Refining a Minibinder Against a Paenibacillus DUF4183 Protein

The starting design was a helical minibinder of 74 residues, seated against loops and short strands of its target, a DUF4183 domain-containing protein from Paenibacillus. All structures and binding effects described here were computed, and would need experiments to confirm them.

Target sequence: MPIPLPIPVPIPPGPGARSVTVVLNGGPRYPFVTQAYRVPFRPGLTVAEALAFTGAVRFGPSGNIVSVGGVFVGGNQVPYALRLNGRTVPLSLLYAPLQPGDTVEIQLF

Starting binder: QDFKEIVKEIGKEIDAKEFKRLYKKSPKKALRELKKVFDKVGKKVGDEEEYDALYESVRNNPAQMKQFQDELSQ

Backbone model:
């Protein structure tokens, strides 16, 4: 190849280069919850949409999280934190758009 | 609606001691009856998704079943 381009990234049917990561972290109490998911990225993808894509996060009628990995968390029954790229963020960021390569985590306690 | 409010509403339709006894004797039967109550009450209060989420958590997680039974007994 006579001139290398900035790292060529073939985009196979899998969206590895254009994805967000969702981590469900059950901690020591709920180890069966712990799993990582790769979610295809699209412009406008929100935190809530990425969580819903996993099939493991359920939302109530007001848009609140009610279940994570089959564990009911409604009404703060099980304390949890939402993290974006390792930083704990308020739940109002459920509607924030994501960027490719972002990591969203729910940590159960 | 939170966990305590849901269990309070469920407790209006079932007796805590009878459920505990039935669950010890026949867990499958107890869960079928519990499912019916969760579905009935969830529909009545207009919160089927949250009620179903709690039911599924309770039926699949022994620690959550214990928390449910303890709260139901209060």
């Amino acid at each position: 190849m006579p001139i290398p381009l900035p790292i060529p990234v073939p985009i196979p049917p899998g969206p590895g280069a254009r994805s967000v990561t969702v981590v469900l972290n059950g901690g020591p109490r709920y180890p069966f919850v712990t799993q990582a998911y790769r979610v295809p990225f699209r412009p406008g993808l929100t935190v809530a949409e990425a969580l819903a894509f996993t099939g493991a996060v359920r939302f109530g009628p007001s848009g609140n999280i009610v279940s994570v990995g089959g564990v009911f968390v409604g009404g703060n029954q099980v304390p949890y934190a939402l993290r974006l790229n390792g930083r704990t963020v308020p739940l109002s960021l459920l509607y924030a758009p994501l960027q490719p390569g972002d990591t969203v985590e729910i940590q159960l306690f | 609606q939170d966990f305590k409010e849901i269990v309070k509403e469920i407790g209006k339709e079932i007796d805590a001691k009878e459920f505990k006894r039935l669950y010890k004797k026949s867990p499958k039967k107890a869960l079928r009856e519990l499912k019916k109550v969760f579905d009935k009450v969830g529909k009545k209060v207009g919160d089927e998704e949250e009620y179903d989420a709690l039911y599924e958590s309770v039926r699949n997680n022994p620690a959550q079943m214990k928390q449910f039974q303890d709260e139901l007994s209060q």

The interface centered on target Phe72, a loop residue surrounded by binder Phe3 and Ile6 from the first helix and Glu50, Ala53, Leu54 and Ser57 from the fourth. Nearby, binder Glu49 and Asp52 formed salt bridges with target Arg58. From the binder's fifth helix, Gln64 hydrogen-bonded to the backbone of target Phe72, and Gln67 to target Gln77. This design served as the first lead.

The first candidate carried D47E+E49R, which was predicted to impair binding severely. Binder Asp47, in a loop, had rested against target Pro61, and Glu49 had paired with target Arg58. The variant could not be placed reliably, so its new contacts were unknown. Repulsion between the arginines was a plausible cause, although the two changes were not separated.

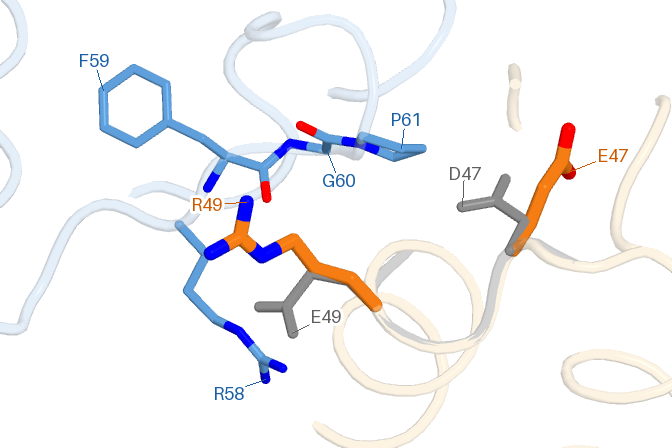
D47E+E49R is overlaid on the earlier pose near target Arg58 and Pro61, with old side chains gray, new ones orange and target residues blue. Only one of the repeated predictions is pictured each time, with dashes for its possible hydrogen bonds; the discussion ignores those that don't recur across predictions.

With Q64K, predicted binding weakened sharply. The binder's glutamine had hydrogen-bonded to the backbone of target Phe72, whereas the lysine variant found no dependable position. A charged amine was probably a poor substitute for a neutral amide beside this loop.

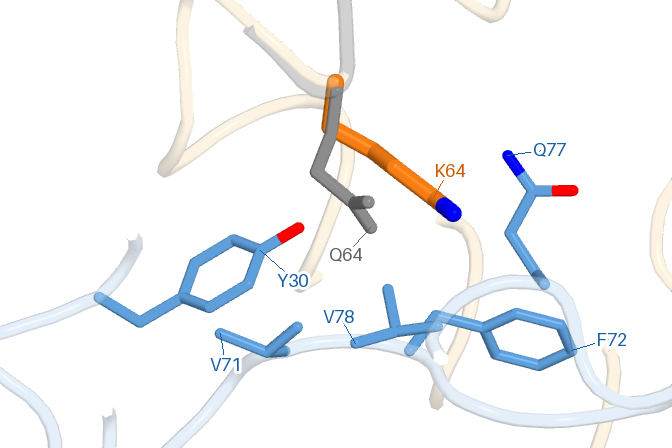
Q64K is overlaid on the earlier pose near target Val71 and Phe72.

For this binder, I6V+E49V was expected to hinder binding. It shortened a side chain touching target Phe72 and removed an acid paired with target Arg58, leaving the complex uncertain. Either loss could have been responsible.

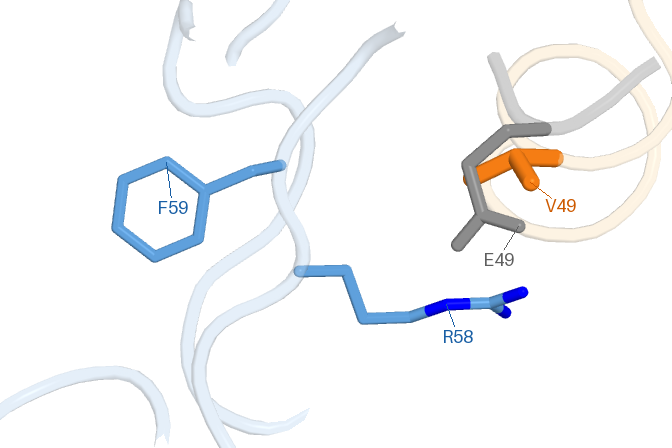
E49V is shown beside target Arg58 and Phe59.

The single change E49K seemed, in the model, to hurt binding badly. It put a positive charge where the binder had formed a salt bridge with target Arg58, and no clear binding mode emerged. The result suggested that charge at this position mattered in its own right.

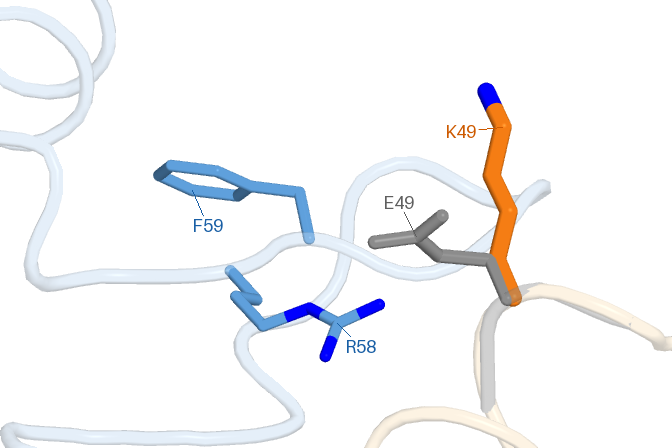
E49K is overlaid on the earlier pose near target Arg58 and Phe59.

Swapped into the current lead, E50M+D52K greatly impaired computed binding. Binder Glu50 had lain against target Val66 and Phe72, while Asp52 had paired with target Arg58. The new arrangement was unresolved. Charge reversal beside the arginine was again a likely cause, though the methionine may have contributed.

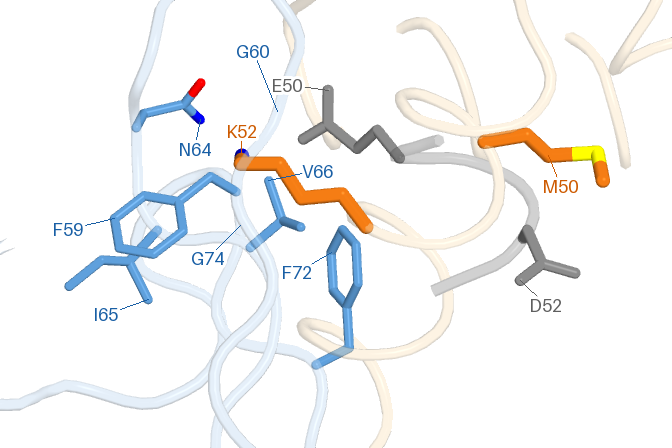
E50M+D52K is overlaid on the earlier pose near target Val66 and Phe72.

With F3L, modelled binding fell steeply. The ring of binder Phe3 had contacted target Phe72 and Gln77, and the leucine variant had no reliable placement. Leucine is also hydrophobic, so the ring's size and flat shape probably mattered.

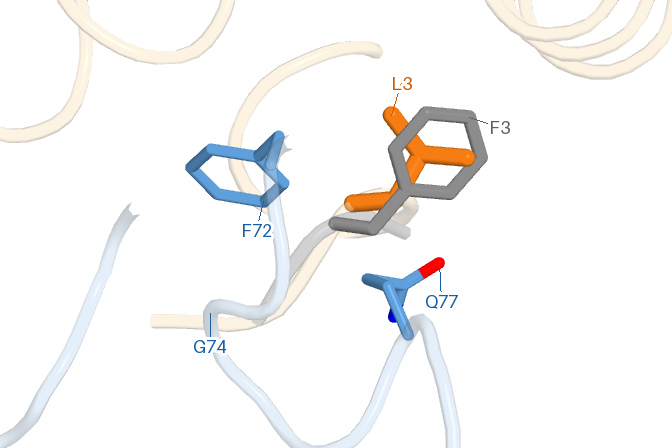
F3L is shown beside target Phe72 and Gln77.

The pair F3Y+E56L was predicted to hinder binding strongly. It added a hydroxyl to the binder ring beside target Phe72 and removed an acid that had only grazed target Arg58. Without a trustworthy model of the complex, a poorly accommodated hydroxyl and lost charge attraction both remained possible explanations.

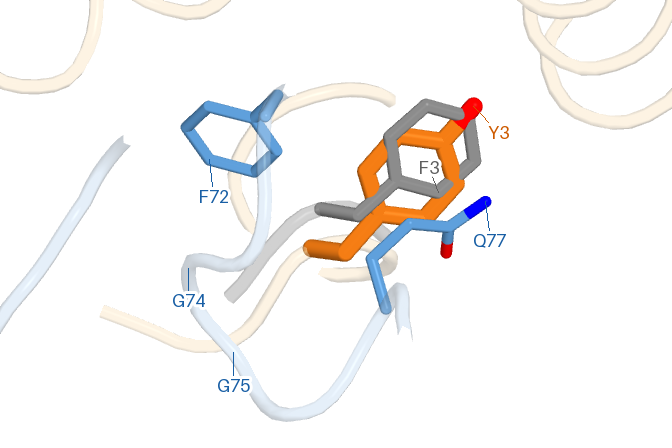
F3Y is shown beside target Phe72, Gly75 and Gln77.

The change D52Y appeared to hurt computed binding. The binder's aspartate had formed a salt bridge with target Arg58, while the tyrosine's contacts could not be established. An aromatic ring can stack against arginine, but here it apparently did not make up for the missing charge.

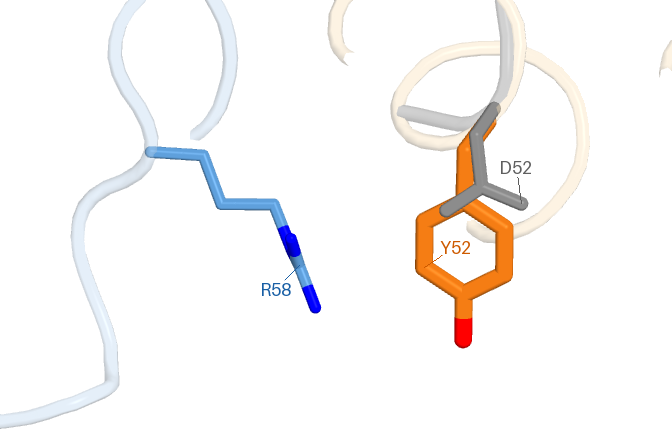
D52Y is shown beside target Arg58.

Introduced into the current lead, E49N+A53K severely impaired predicted binding. It neutralized a partner of target Arg58 and replaced the binder's small Ala53, tucked against target Arg58 and Phe72, with a long, positive side chain. No convincing complex resulted. Crowding, repulsion and the lost salt bridge could each have played a part.

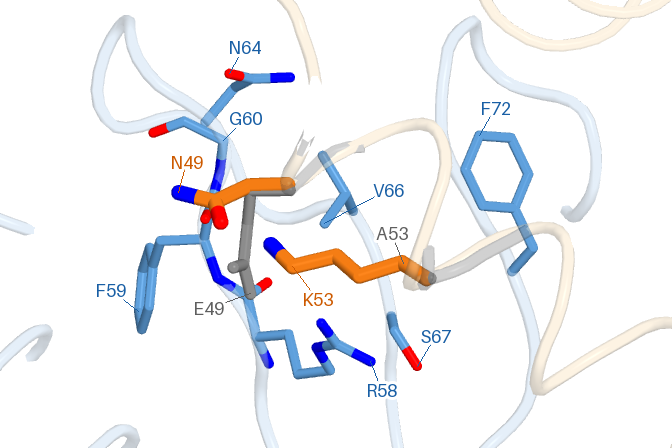
E49N+A53K is overlaid on the earlier pose near target Arg58, Val66 and Phe72.

With Q64W, binding was expected to weaken greatly. A bulky ring replaced the binder amide that had bonded to the backbone of target Phe72, and the binder's position became uncertain. Like lysine, tryptophan probably could not reproduce glutamine's fit.

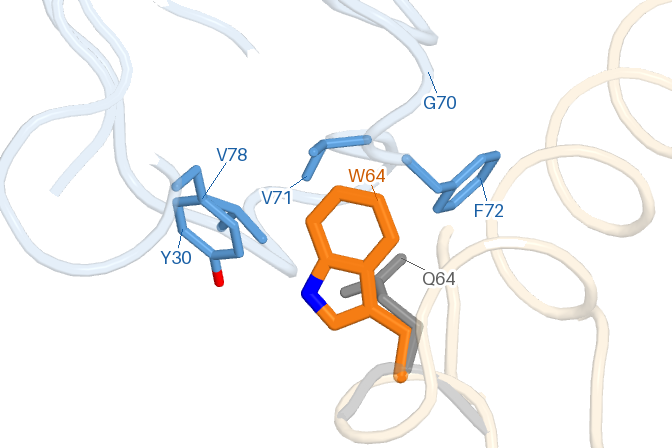
Q64W is overlaid on the earlier pose near target Tyr30, Val71 and Phe72.

For this binder, S57G was predicted to help binding greatly. The serine, in the fourth helix, had hydrogen-bonded to the backbone of target Gly70 and Phe72 and pressed against Val71 and Phe72. Glycine only brushed Gly70 and Phe72. Meanwhile, binder Gln64 gained packing against target Phe72, and binder Ile6 lost it. Removing the side chain may have let the target loop settle more comfortably, although the contacts alone did not explain so large a gain. This candidate became the current lead.

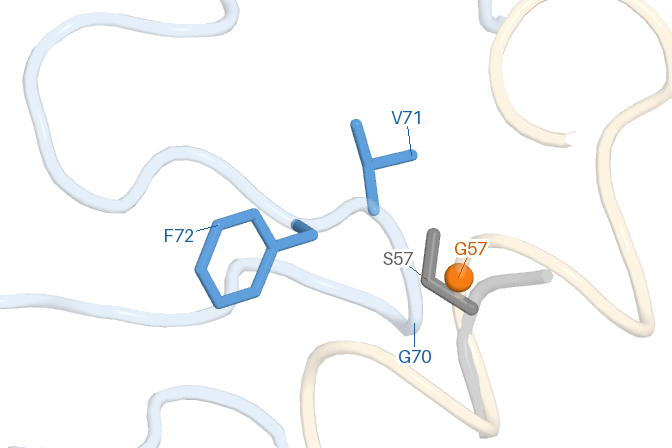
S57G is shown beside target Gly70, Val71 and Phe72.

The change E50D seemed to hurt modelled binding badly. The binder's glutamate had packed against target Val66 and Phe72, which aspartate, one carbon shorter, scarcely reached. Binder Phe3 also lost its packing with target Phe72, as did binder Asp47 with target Pro61, while binder Ala53 traded target Arg58 for Val66. Since the charge was unchanged, length was probably what counted.

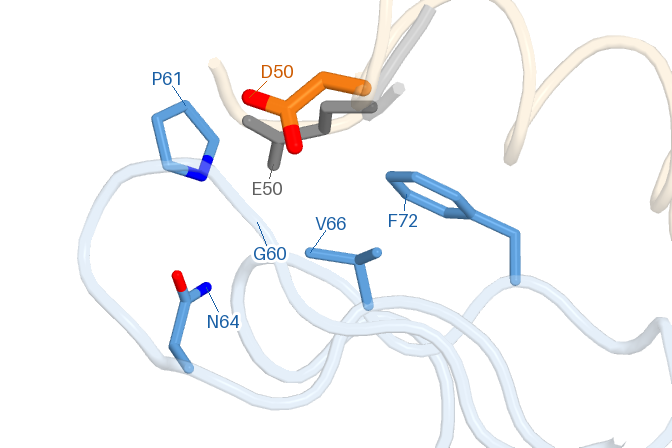
E50D is shown beside target Pro61, Val66 and Phe72.

Swapped into the current lead, F38M boosted predicted binding. Neither side chain at this position in the binder's third helix kept a steady contact with the target. Elsewhere, binder Phe3 gained a hydrogen bond between its backbone and that of target Gly75, binder Glu56 gained one to target Ser67, and binder Ala53 shifted from target Arg58 to Val66. The effect was presumably indirect, perhaps through repacking of the helices. F38M was carried forward with S57G.

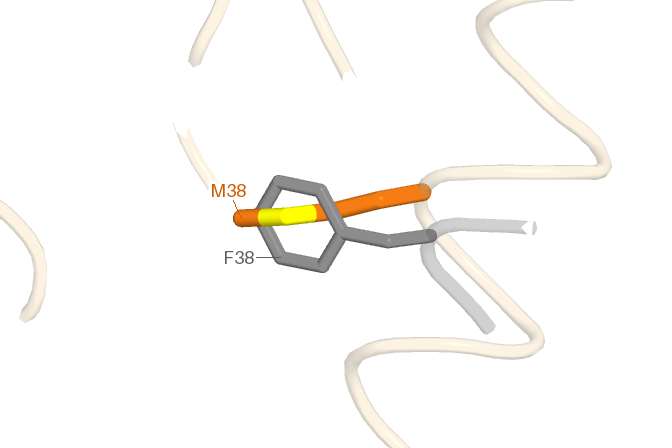
F38M is shown with no target residue close enough to be drawn.

With A63I+Q67D, computed binding improved. Binder Ala63 had made no lasting target contact, and isoleucine only skimmed target Arg29. Binder Asp67 preserved the hydrogen bond to target Gln77. Nearby, binder Asn61 gained packing against target Tyr30 and lost its bond to the backbone of target Gly70. Neither change could be credited alone, and both joined the current lead.

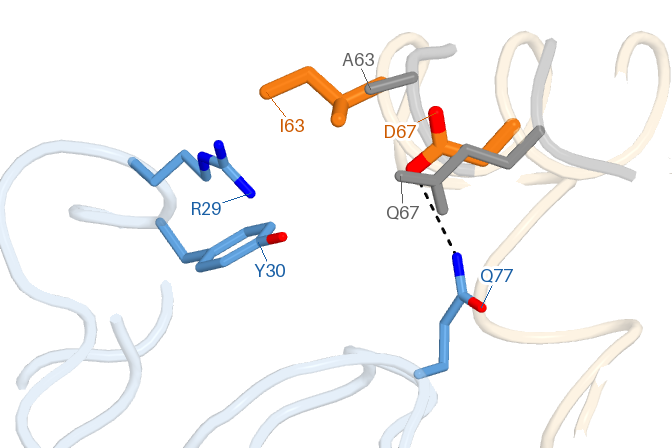
A63I+Q67D is shown beside target Arg29, Tyr30 and Gln77.

The pair F3L+A53G was expected to hinder binding severely. Binder Phe3 had contacted target Phe72, Gly75 and Gln77, and binder Ala53 had sat against target Val66 and Phe72. The variant had no well-defined placement. F3L had already been costly alone, and glycine may have added to the damage by removing packing or loosening the helix.

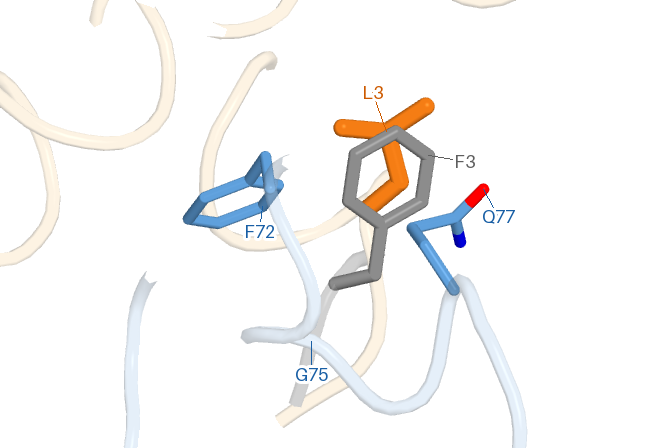
F3L is shown beside target Phe72, Gly75 and Gln77.

The change Q64H appeared to hurt predicted binding greatly. In the current lead, Gln64 both packed against target Val71 and Phe72 and bonded to the latter's backbone. The histidine variant could not be positioned with confidence. Histidine can form hydrogen bonds, so its result, alongside those of lysine and tryptophan, pointed to a need for glutamine's particular reach and shape.

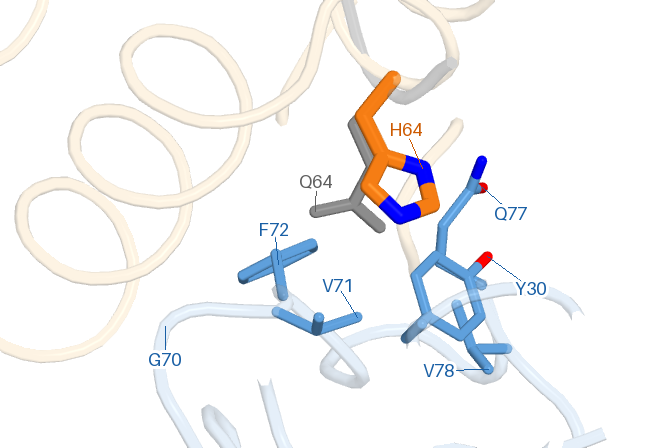
Q64H is overlaid on the earlier pose near target Val71 and Phe72.

The best design overall carried F38M+S57G+A63I+Q67D. It was predicted to bind far better than the starting design, and its interface was modelled with confidence. In that complex, binder Ile6 again touched target Phe72, and binder Glu56 formed a salt bridge with target Arg58.

Final binder: QDFKEIVKEIGKEIDAKEFKRLYKKSPKKALRELKKVMDKVGKKVGDEEEYDALYEGVRNNPIQMKDFQDELSQ

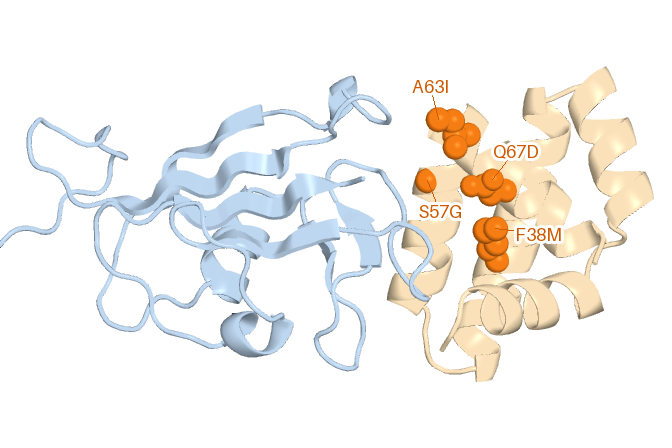
The whole final complex is shown with the target pale blue, the binder pale orange and the side chains that differ from the start as orange spheres.

For this target, the predictions favored a close-fitting pocket around its Phe72. On the binder, that meant phenylalanine at position 3, the full length of glutamate at 50 and glycine rather than serine at 57, supported by Ile6, Leu54 and a small Ala53. They also favored acids at binder positions 49, 52 and 56 facing target Arg58, and glutamine at 64 to meet the target's backbone. Methionine at 38, away from the interface, and the pairing of Ile63 with Asp67 added to the predicted gain. The changes to avoid were those that removed acids or added positive charge near target Arg58, shortened binder Glu50, or replaced binder Phe3 or Gln64.